The starting design is a helical minibinder of 75 residues, directed at a cytidyltransferase-like domain-containing protein from a marine sediment metagenome. Every statement about binding comes from a computed assessment of the interface, and the structures too are predicted rather than measured.

Target sequence: MPKFPVIVMVSGHFDPLHDGHLSYLKQAIAHGDAILCVVSSDAQLMMKKGNVNIPQRGRSNIVRLILEGMRVLNVVVVNQWDKETTLVAEALRVLKPAVFFRGGDKTIEDMPPEERQVCDELGIEIRHAVLEHDRHGARMVV

Starting design: DKAYREFTKLYLKAMAEFIEAQQDGSPSEILKIIKKYKNKMKANGMSDDQIRAIIRLAYGIADDPEDKKELKEFE

Here is the predicted structure of the unmutated complex.
């Protein structure tokens, strides 16, 4: 292999955890050599959903164990870079993954401009998971 | 192959330690991490280019211009 590892960044709140998260993480494996998972801070989760069921340390530990169970090389971090926002633009700027792999409930048209701008500036490839229905017919949200 | 997988594993471990050191605000810790992983990579027969990847990783994670200046001394 002539180059550095292809690191795929995934991101999410992972609270509450559900099968959609497992599908998202499993799909990400095919896109590179390792997974870099950025878990939302408690502040970001509170801002977005108004509630924290599992504190950020627990959420990151659970995701790490899931990825280890999937036998994929990984790093799991809590987002310490994006202050007073629910975005991951600053995390993208610092961590510089080769691929930013977004959830299947999202589209390129819905992508926050700040995140899109960082990806364009740094040459980060943007890809999306395929959305799957859960056993109860609800749309997967990551 | 097996050698590339070992490089990837060490690279990710270094990344995790650099991120943790950045959170603690400890620039001397970053230099220690660089030396640690250079030695591990040399012991595993990795190339100078692979070893320099650790320095570029640290540079990308560093948020202080003074830290970035010190990191350039490692090539």
């Amino acid at each position: 292999m002539p180059k550095f590892p292809v690191i795929v960044m995934v991101s999410g709140h992972f609270d509450p955890l559900h099968d959609g998260h497992l599908s998202y993480l499993k799909q990400a494996i095919a896109h590179g050599d390792a997974i870099l998972c950025v878990v939302s801070s408690d502040a970001q989760l509170m801002m977005k959903k108004g509630n924290v069921n599992i504190p950020q340390r627990g959420r990151s530990n659970i995701v790490r164990l899931i990825l280890e169970g999937m036998r994929v090389l990984n790093v799991v971090v809590v987002n310490q870079w994006d202050k007073e926002t629910t975005l991951v633009a600053e995390a993208l700027r610092v961590l510089k993954p080769a691929v930013f792999f977004r959830g299947g409930d999202k589209t390129i048209e819905d992508m926050p401009p700040e995140e899109r701008q960082v990806c364009d500036e740094l040459g980060i490839e943007i890809r999306h998971a395929v959305l799957e229905h859960d056993r109860h017919g609800a749309r997967m949200v990551v | 192959d097996k050698a590339y997988r070992e490089f990837t594993k060490l690279y990710l471990k270094a990344m995790a330690e650099f991120i943790e050191a950045q959170q603690d605000g400890s620039p001397s810790e970053i230099l220690k991490i660089i030396k640690k992983y250079k030695n591990k990579m040399k012991a595993n027969g990795m190339s100078d280019d692979q070893i320099r990847a650790i320095i570029r990783l640290a540079y990308g994670i560093a948020d202080d211009p003074e830290d970035k200046k010190e990191l350039k001394e490692f090539e």

The binder lays its first helix across target strands and their neighbouring loops. At one end, binder Y4, F7, T8 and Y11 meet the target's N-terminal segment. In the middle, binder L12, M15 and I19 cover a largely nonpolar surface that includes target A34, L36, L73, V75 and V77. At the far end, binder Q22 and Q23 hydrogen-bond to target Q80. The third helix adds contacts with target F4 and K96. Below, residues belong to the binder unless marked as the target's.

## Step 1

Changing Y to F at position 4 and I to V at position 19 is predicted to stabilize the complex greatly. Position 4 gives up hydrogen bonds to target D33 and the backbone of target F4, and its ring now rests against target K3, F4, P5 and D33. The smaller V19 stays on target V77 and W81 and makes a backbone hydrogen bond to target Q80, while M15 takes over the contact with target L95. Closer seating may explain the gain, though neither edit is isolated. Both are carried forward.

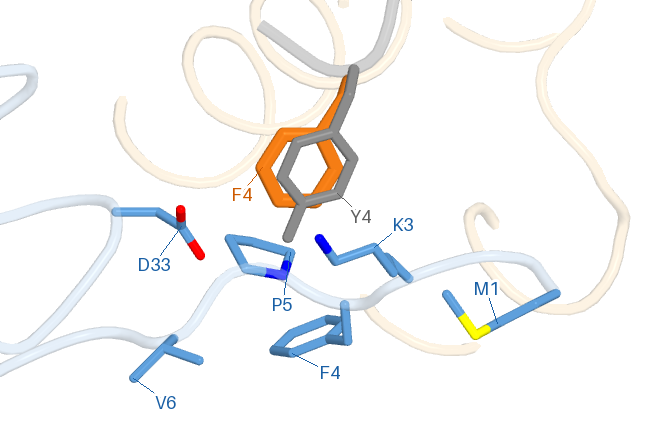
Y to F at position 4 near target K3, F4, P5 and D33, with the old side chain gray, the new one orange and target residues blue. These views use one predicted model apiece and draw its polar contacts as dashes; the discussion ignores those that don't recur across predictions.

## Step 2

The edits are R to Q at position 5, V to N at 19, Q to L at 22 and Q to S at 23. Predicted binding is reduced, and they are dropped. N19 finds a hydrogen bond to the backbone of target V78 but leaves target W81. L22 and S23 lose the glutamines' hydrogen bonds, and Q5 only grazes target L73. These losses apparently outweigh a new salt bridge between D24 and target R57.

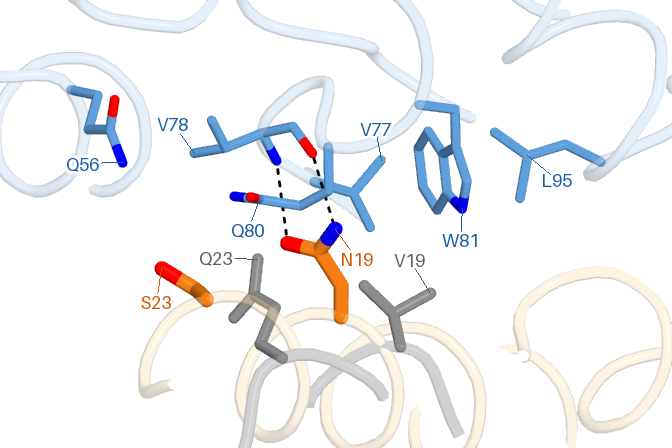
V to N at position 19 and Q to S at 23, near target V77, V78, Q80 and W81.

## Step 3

With V to I at position 19 and Q to E at 22, the modelled interaction gets weaker. I19 covers the same target residues as valine but lacks its backbone hydrogen bond, and M15 leaves target L95. Glutamate, which has no side-chain donor, loses the hydrogen bonds to target Q80 and W81. Either edit could be responsible, and neither is kept.

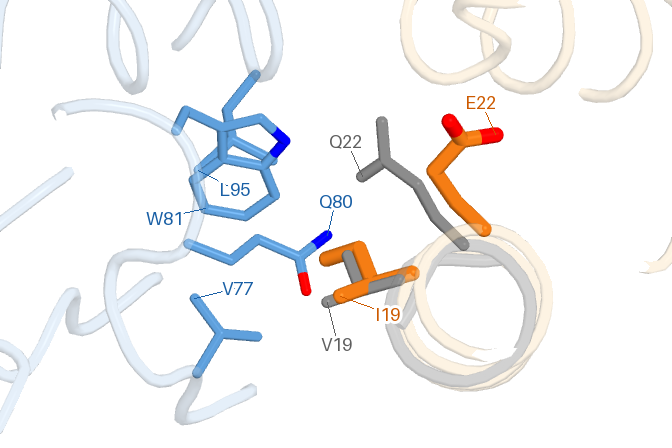
V to I at position 19 and Q to E at 22, near target V77, Q80 and W81.

## Step 4

Editing L to R at position 12 and I to K at 61 is predicted to impair binding severely, and the pair is discarded. The variant cannot be placed reliably, so only the old contacts offer a clue. L12 sits among target A34, L73, N74 and V75, and I61 against target V94. Charged side chains probably suit these mostly nonpolar sites poorly.

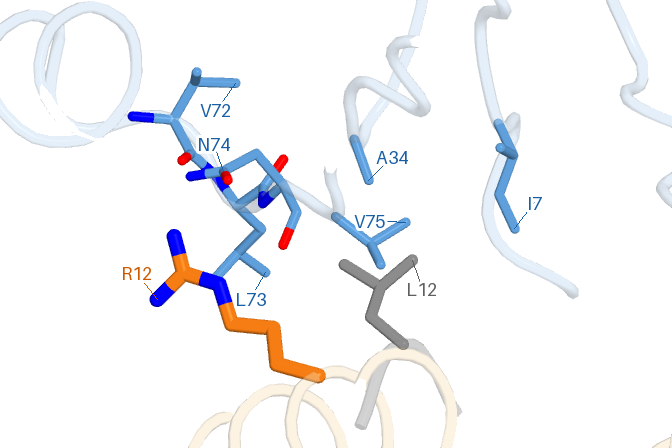
L to R at position 12, overlaid on the earlier pose beside target A34, L73, N74 and V75.

## Step 5

This step combines Y to M at position 11, L to R at 12, Q to N at 23 and G to S at 60. Predicted binding falls sharply, with no dependable model of the complex, and nothing is retained. Arginine at 12 is again a suspect, although removing the Y11 ring from target F4 and I7 may also matter.

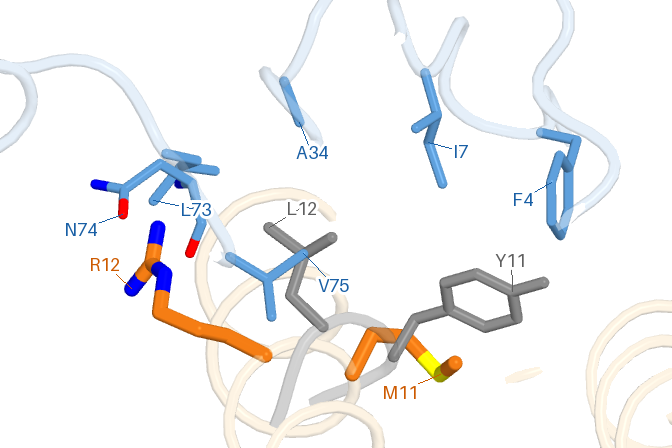
L to R at position 12 and Y to M at 11, overlaid on the earlier pose beside target F4, I7, A34 and L73.

## Step 6

After F to H at position 4 and F to Y at 7, predicted binding is essentially unchanged, so the best design so far stands. H4 loses contact with target K3 and F4 but hydrogen-bonds to target D33, perhaps an even trade. Y7 lies on target F4 and P5 as phenylalanine does, suggesting room for its hydroxyl.

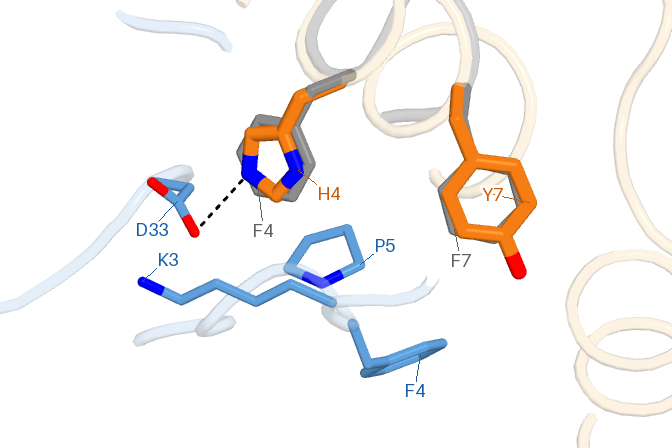
F to H at position 4 and F to Y at 7, near target F4, P5 and D33.

## Step 7

Together, F to L at position 4, T to Y at 8, L to F at 12 and V to A at 19 are predicted to destabilize the complex greatly, and are set aside. The new contacts are uncertain. Larger rings at 8 and 12 may crowd target L73, while alanine would offer less surface to target V77 and W81.

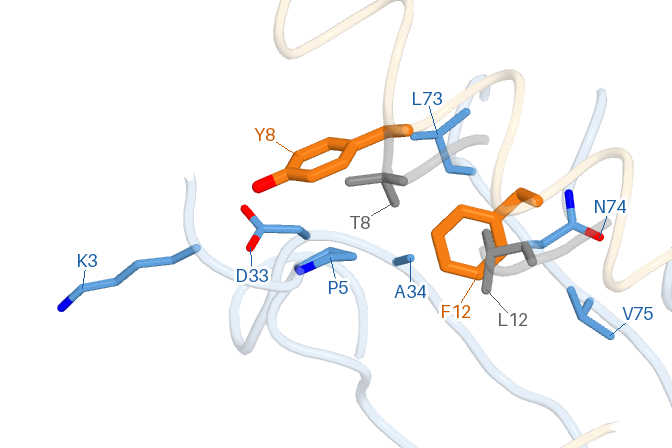
L to F at position 12 and T to Y at 8, near target P5, A34, L73 and V75.

## Step 8

With K to F at position 9 and Y to W at 11, the modelled interaction gets much weaker, and neither edit survives. F9 scarcely reaches target L73, and W11 keeps target I7 but loses target F4. Farther along, M15 leaves target L95 and Q22 loses its hydrogen bonds, suggesting that the added bulk shifts the helix.

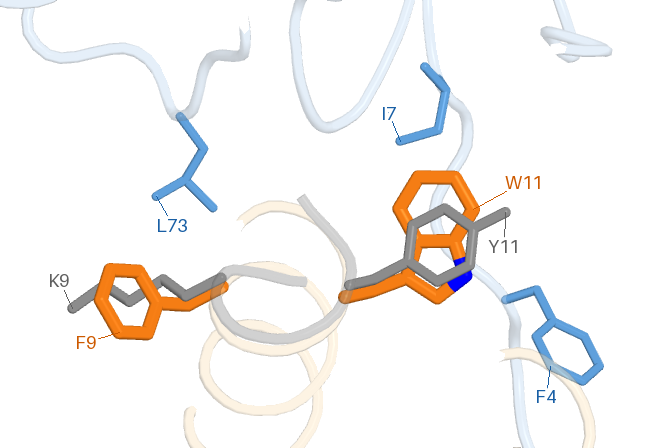
Y to W at position 11 and K to F at 9, near target F4, I7 and L73.

## Step 9

The edits are R to Y at position 5, Q to N at 22, Q to A at 23 and Q to Y at 50. Predicted binding is improved, and all are carried forward. Unlike the glutamine it replaces, Y50 engages the target steadily, resting on target P2 and hydrogen-bonding to the backbone of target K3. D49 also reaches target P2, and I61 gains target L95. Y5 stays on target L73, and N22 still bonds to target Q80, though no longer to target W81. The broader grip of the third helix may more than repay the hydrogen bonding lost at 22 and 23.

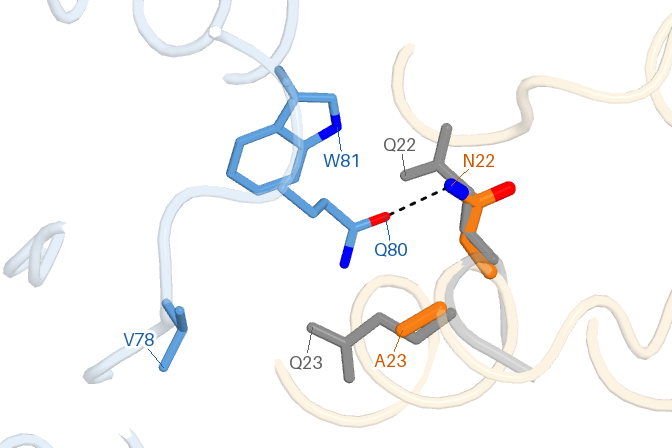
Q to N at position 22 and Q to A at 23, near target Q80 and W81.

## Step 10

Combining Y to V at position 11, A to G at 23, Y to R at 50 and G to F at 60 is predicted to impair binding heavily. No trustworthy arrangement emerges, and the edits are dropped. Removing the tyrosines that hold the target's N-terminal segment is a plausible cause, as is new bulk near target V94.

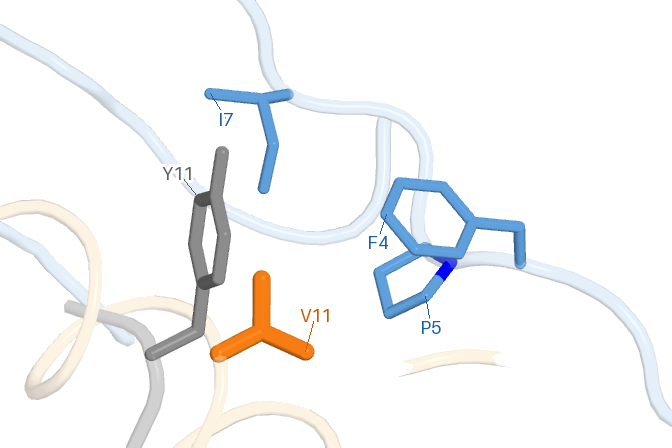
Y to V at position 11, near target F4, P5 and I7.

## Step 11

With A to G at position 16 and F to L at 18, the modelled interaction gets stronger, and this becomes the best design so far. The contacts do not explain why: position 16 only brushes target V75 before and after, and position 18 has no lasting target contact in either form.

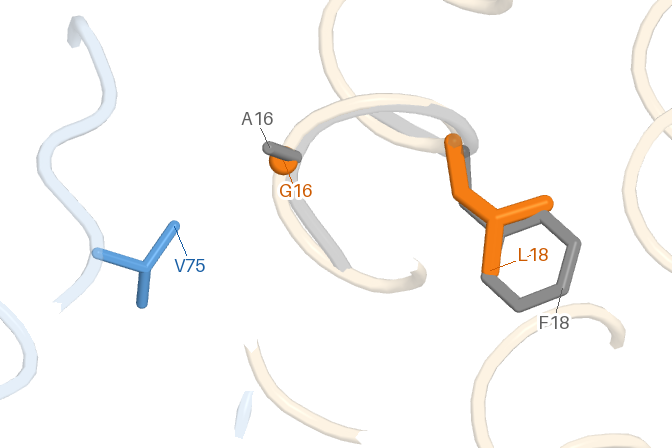
A to G at position 16 and F to L at 18, with target V75.

## Step 12

This step makes L to N at position 12, N to F at 22, A to G at 53 and I to L at 61. Predicted binding is greatly reduced, the binder's placement is unresolved, and none is kept. Asparagine would bring a polar amide to the nonpolar site around target A34 and V75, and phenylalanine cannot supply the side-chain hydrogen bond to target Q80.

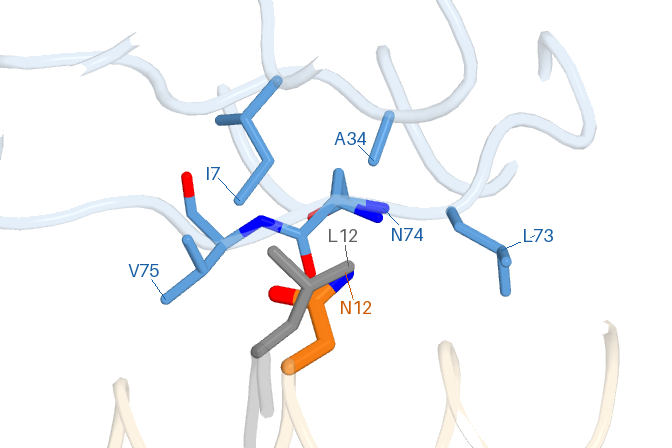
L to N at position 12, overlaid on the earlier pose beside target A34, L73, N74 and V75.

## Step 13

Changing F to M at position 7 and A to E at 53 is predicted to destabilize the complex, so both are discarded. M7 holds target P5 but loses target F4, which E53 now contacts. Y11 also leaves target I7, and Y50 no longer rests against target K3. A ring at 7 may help seat this part of the target.

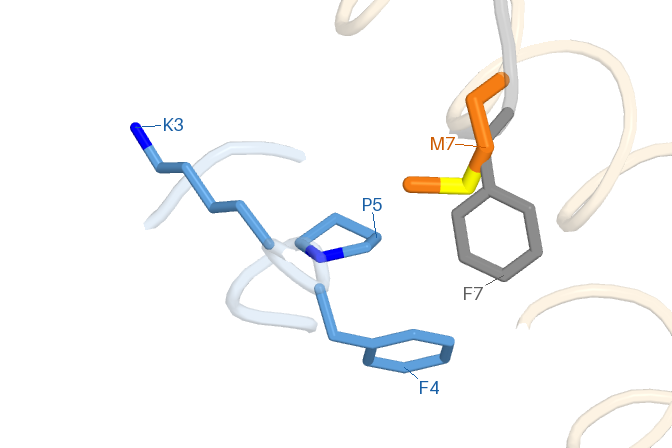
F to M at position 7, near target K3, F4 and P5.

## Step 14

Editing N to D at position 39 and G to D at 60 leaves predicted binding about the same, and neither is adopted. Position 39 has no stable contact with the target. D60 forms a salt bridge with target K96, while Y50 loses its packing against target K3, so the effects may cancel or simply be small.

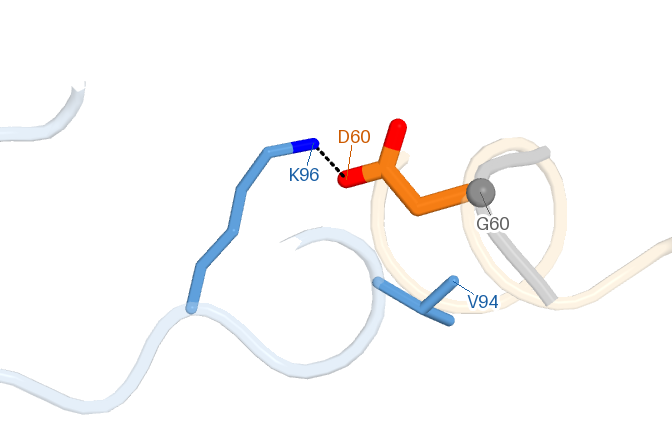
G to D at position 60, near target V94 and K96.

## Step 15

With I to V at position 55 and E to D at 66, the modelled interaction holds level. Both edits are conservative, and neither position engages the target consistently before or after. The best design so far stays in place.

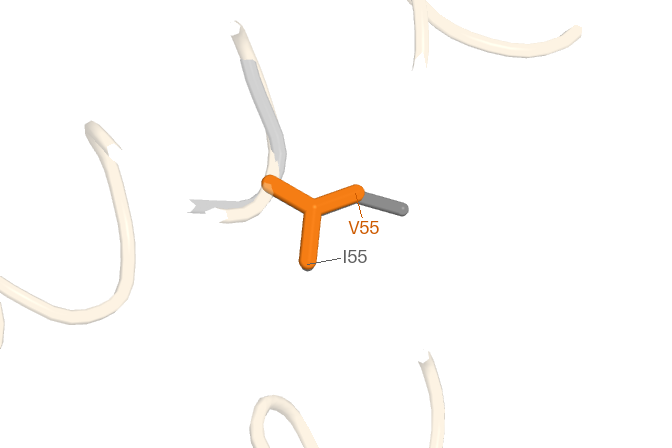
I to V at position 55, with no target residue close enough to draw.

## Step 16

The pair L to Q at position 12 and A to I at 53 is predicted to destabilize the complex severely and is rejected. No reliable new contacts can be assigned. Glutamine probably fits leucine's nonpolar site poorly, although a larger side chain at 53 could also crowd target F4.

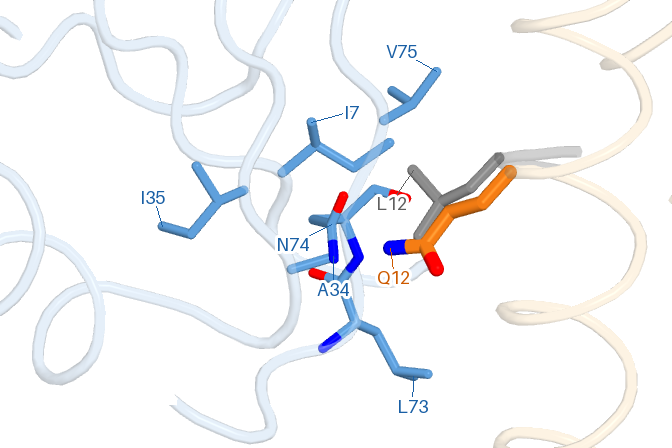
L to Q at position 12, overlaid on the earlier pose beside target A34, L73, N74 and V75.

## Step 17

When I to V at position 55 accompanies G to D at 60, predicted binding is effectively unchanged, and the edits are not retained. V55 remains out of contact. The salt bridge to target K96 returns, this time without a loss elsewhere, so it seems to add little, as is common for charge pairs exposed to water.

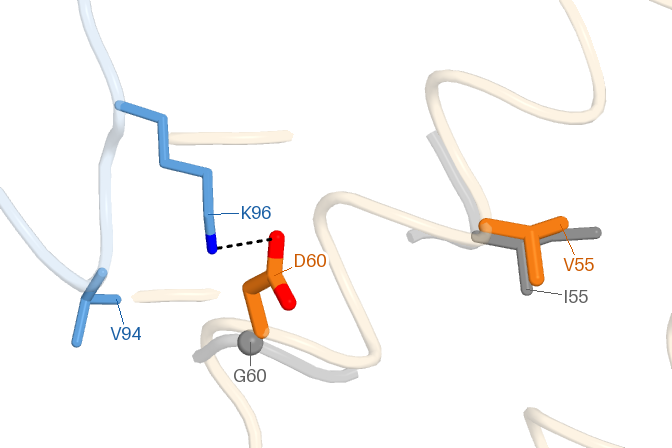
G to D at position 60 and I to V at 55, with target V94 and K96.

## Step 18

The edits are F to Q at position 7, K to I at 9, L to A at 12 and M to Q at 15. The modelled interaction gets far weaker, with no well-defined binding arrangement, and they are dropped. A likely cause is the combined loss of nonpolar surface facing target F4, P5, A34, L36 and L95.

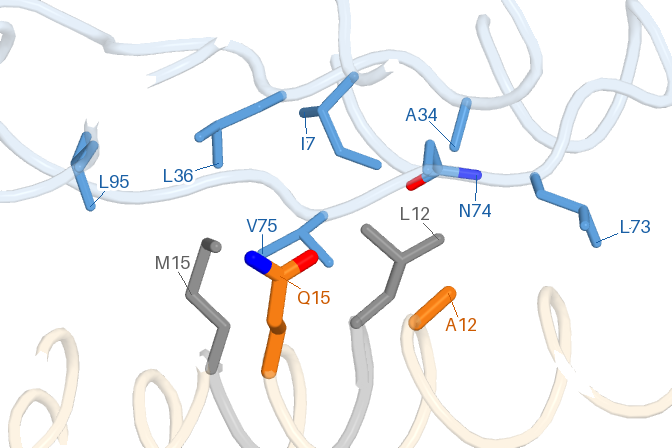
L to A at position 12 and M to Q at 15, near target A34, L36, V75 and L95.

## The final design

The best design overall comes from step 11 and also carries the edits of steps 1 and 9. Its predicted binding is greatly improved over the start, and its interface is modelled with confidence.

Final design: DKAFYEFTKLYLKAMGELVEANADGSPSEILKIIKKYKNKMKANGMSDDYIRAIIRLAYGIADDPEDKKELKEFE

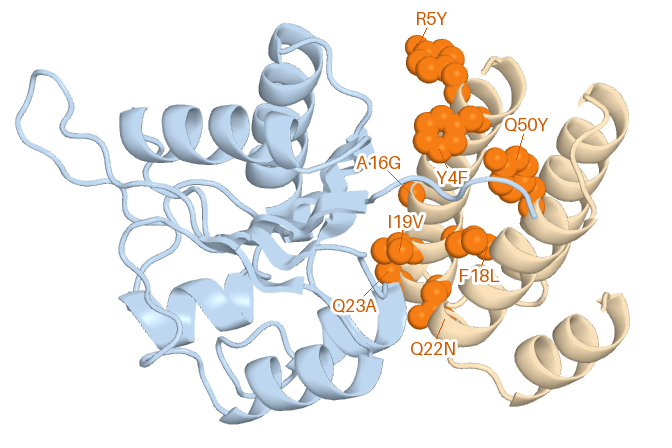
The final complex, with the target pale blue, the binder pale orange and side chains that differ from the start as orange spheres.

The predictions favor a helix with a nonpolar centre: L12 against target A34, L73, N74 and V75, M15 against target L36 and L95, and a compact V19 against target V77 and W81. Every variant replacing L12, whether with a charged, polar, smaller or aromatic residue, has much poorer predicted binding, although each carries other edits too.

Around the target's N-terminal segment they favor rings: F at positions 4 and 7, with H and Y respectively tolerated as a pair, and Y at 11 and 50. Elsewhere they favor an amide at 22 that hydrogen-bonds to target Q80, and a nonpolar I61 against target V94 and L95. The hydrogen bond from position 23 appears dispensable, and a salt bridge to target K96 brings no evident gain. As far as grouped edits can show, the changes to avoid are charge or polarity in the nonpolar centre, extra bulk at positions 8, 9, 11 and 12, and loss of the rings or the amide that hold the two ends.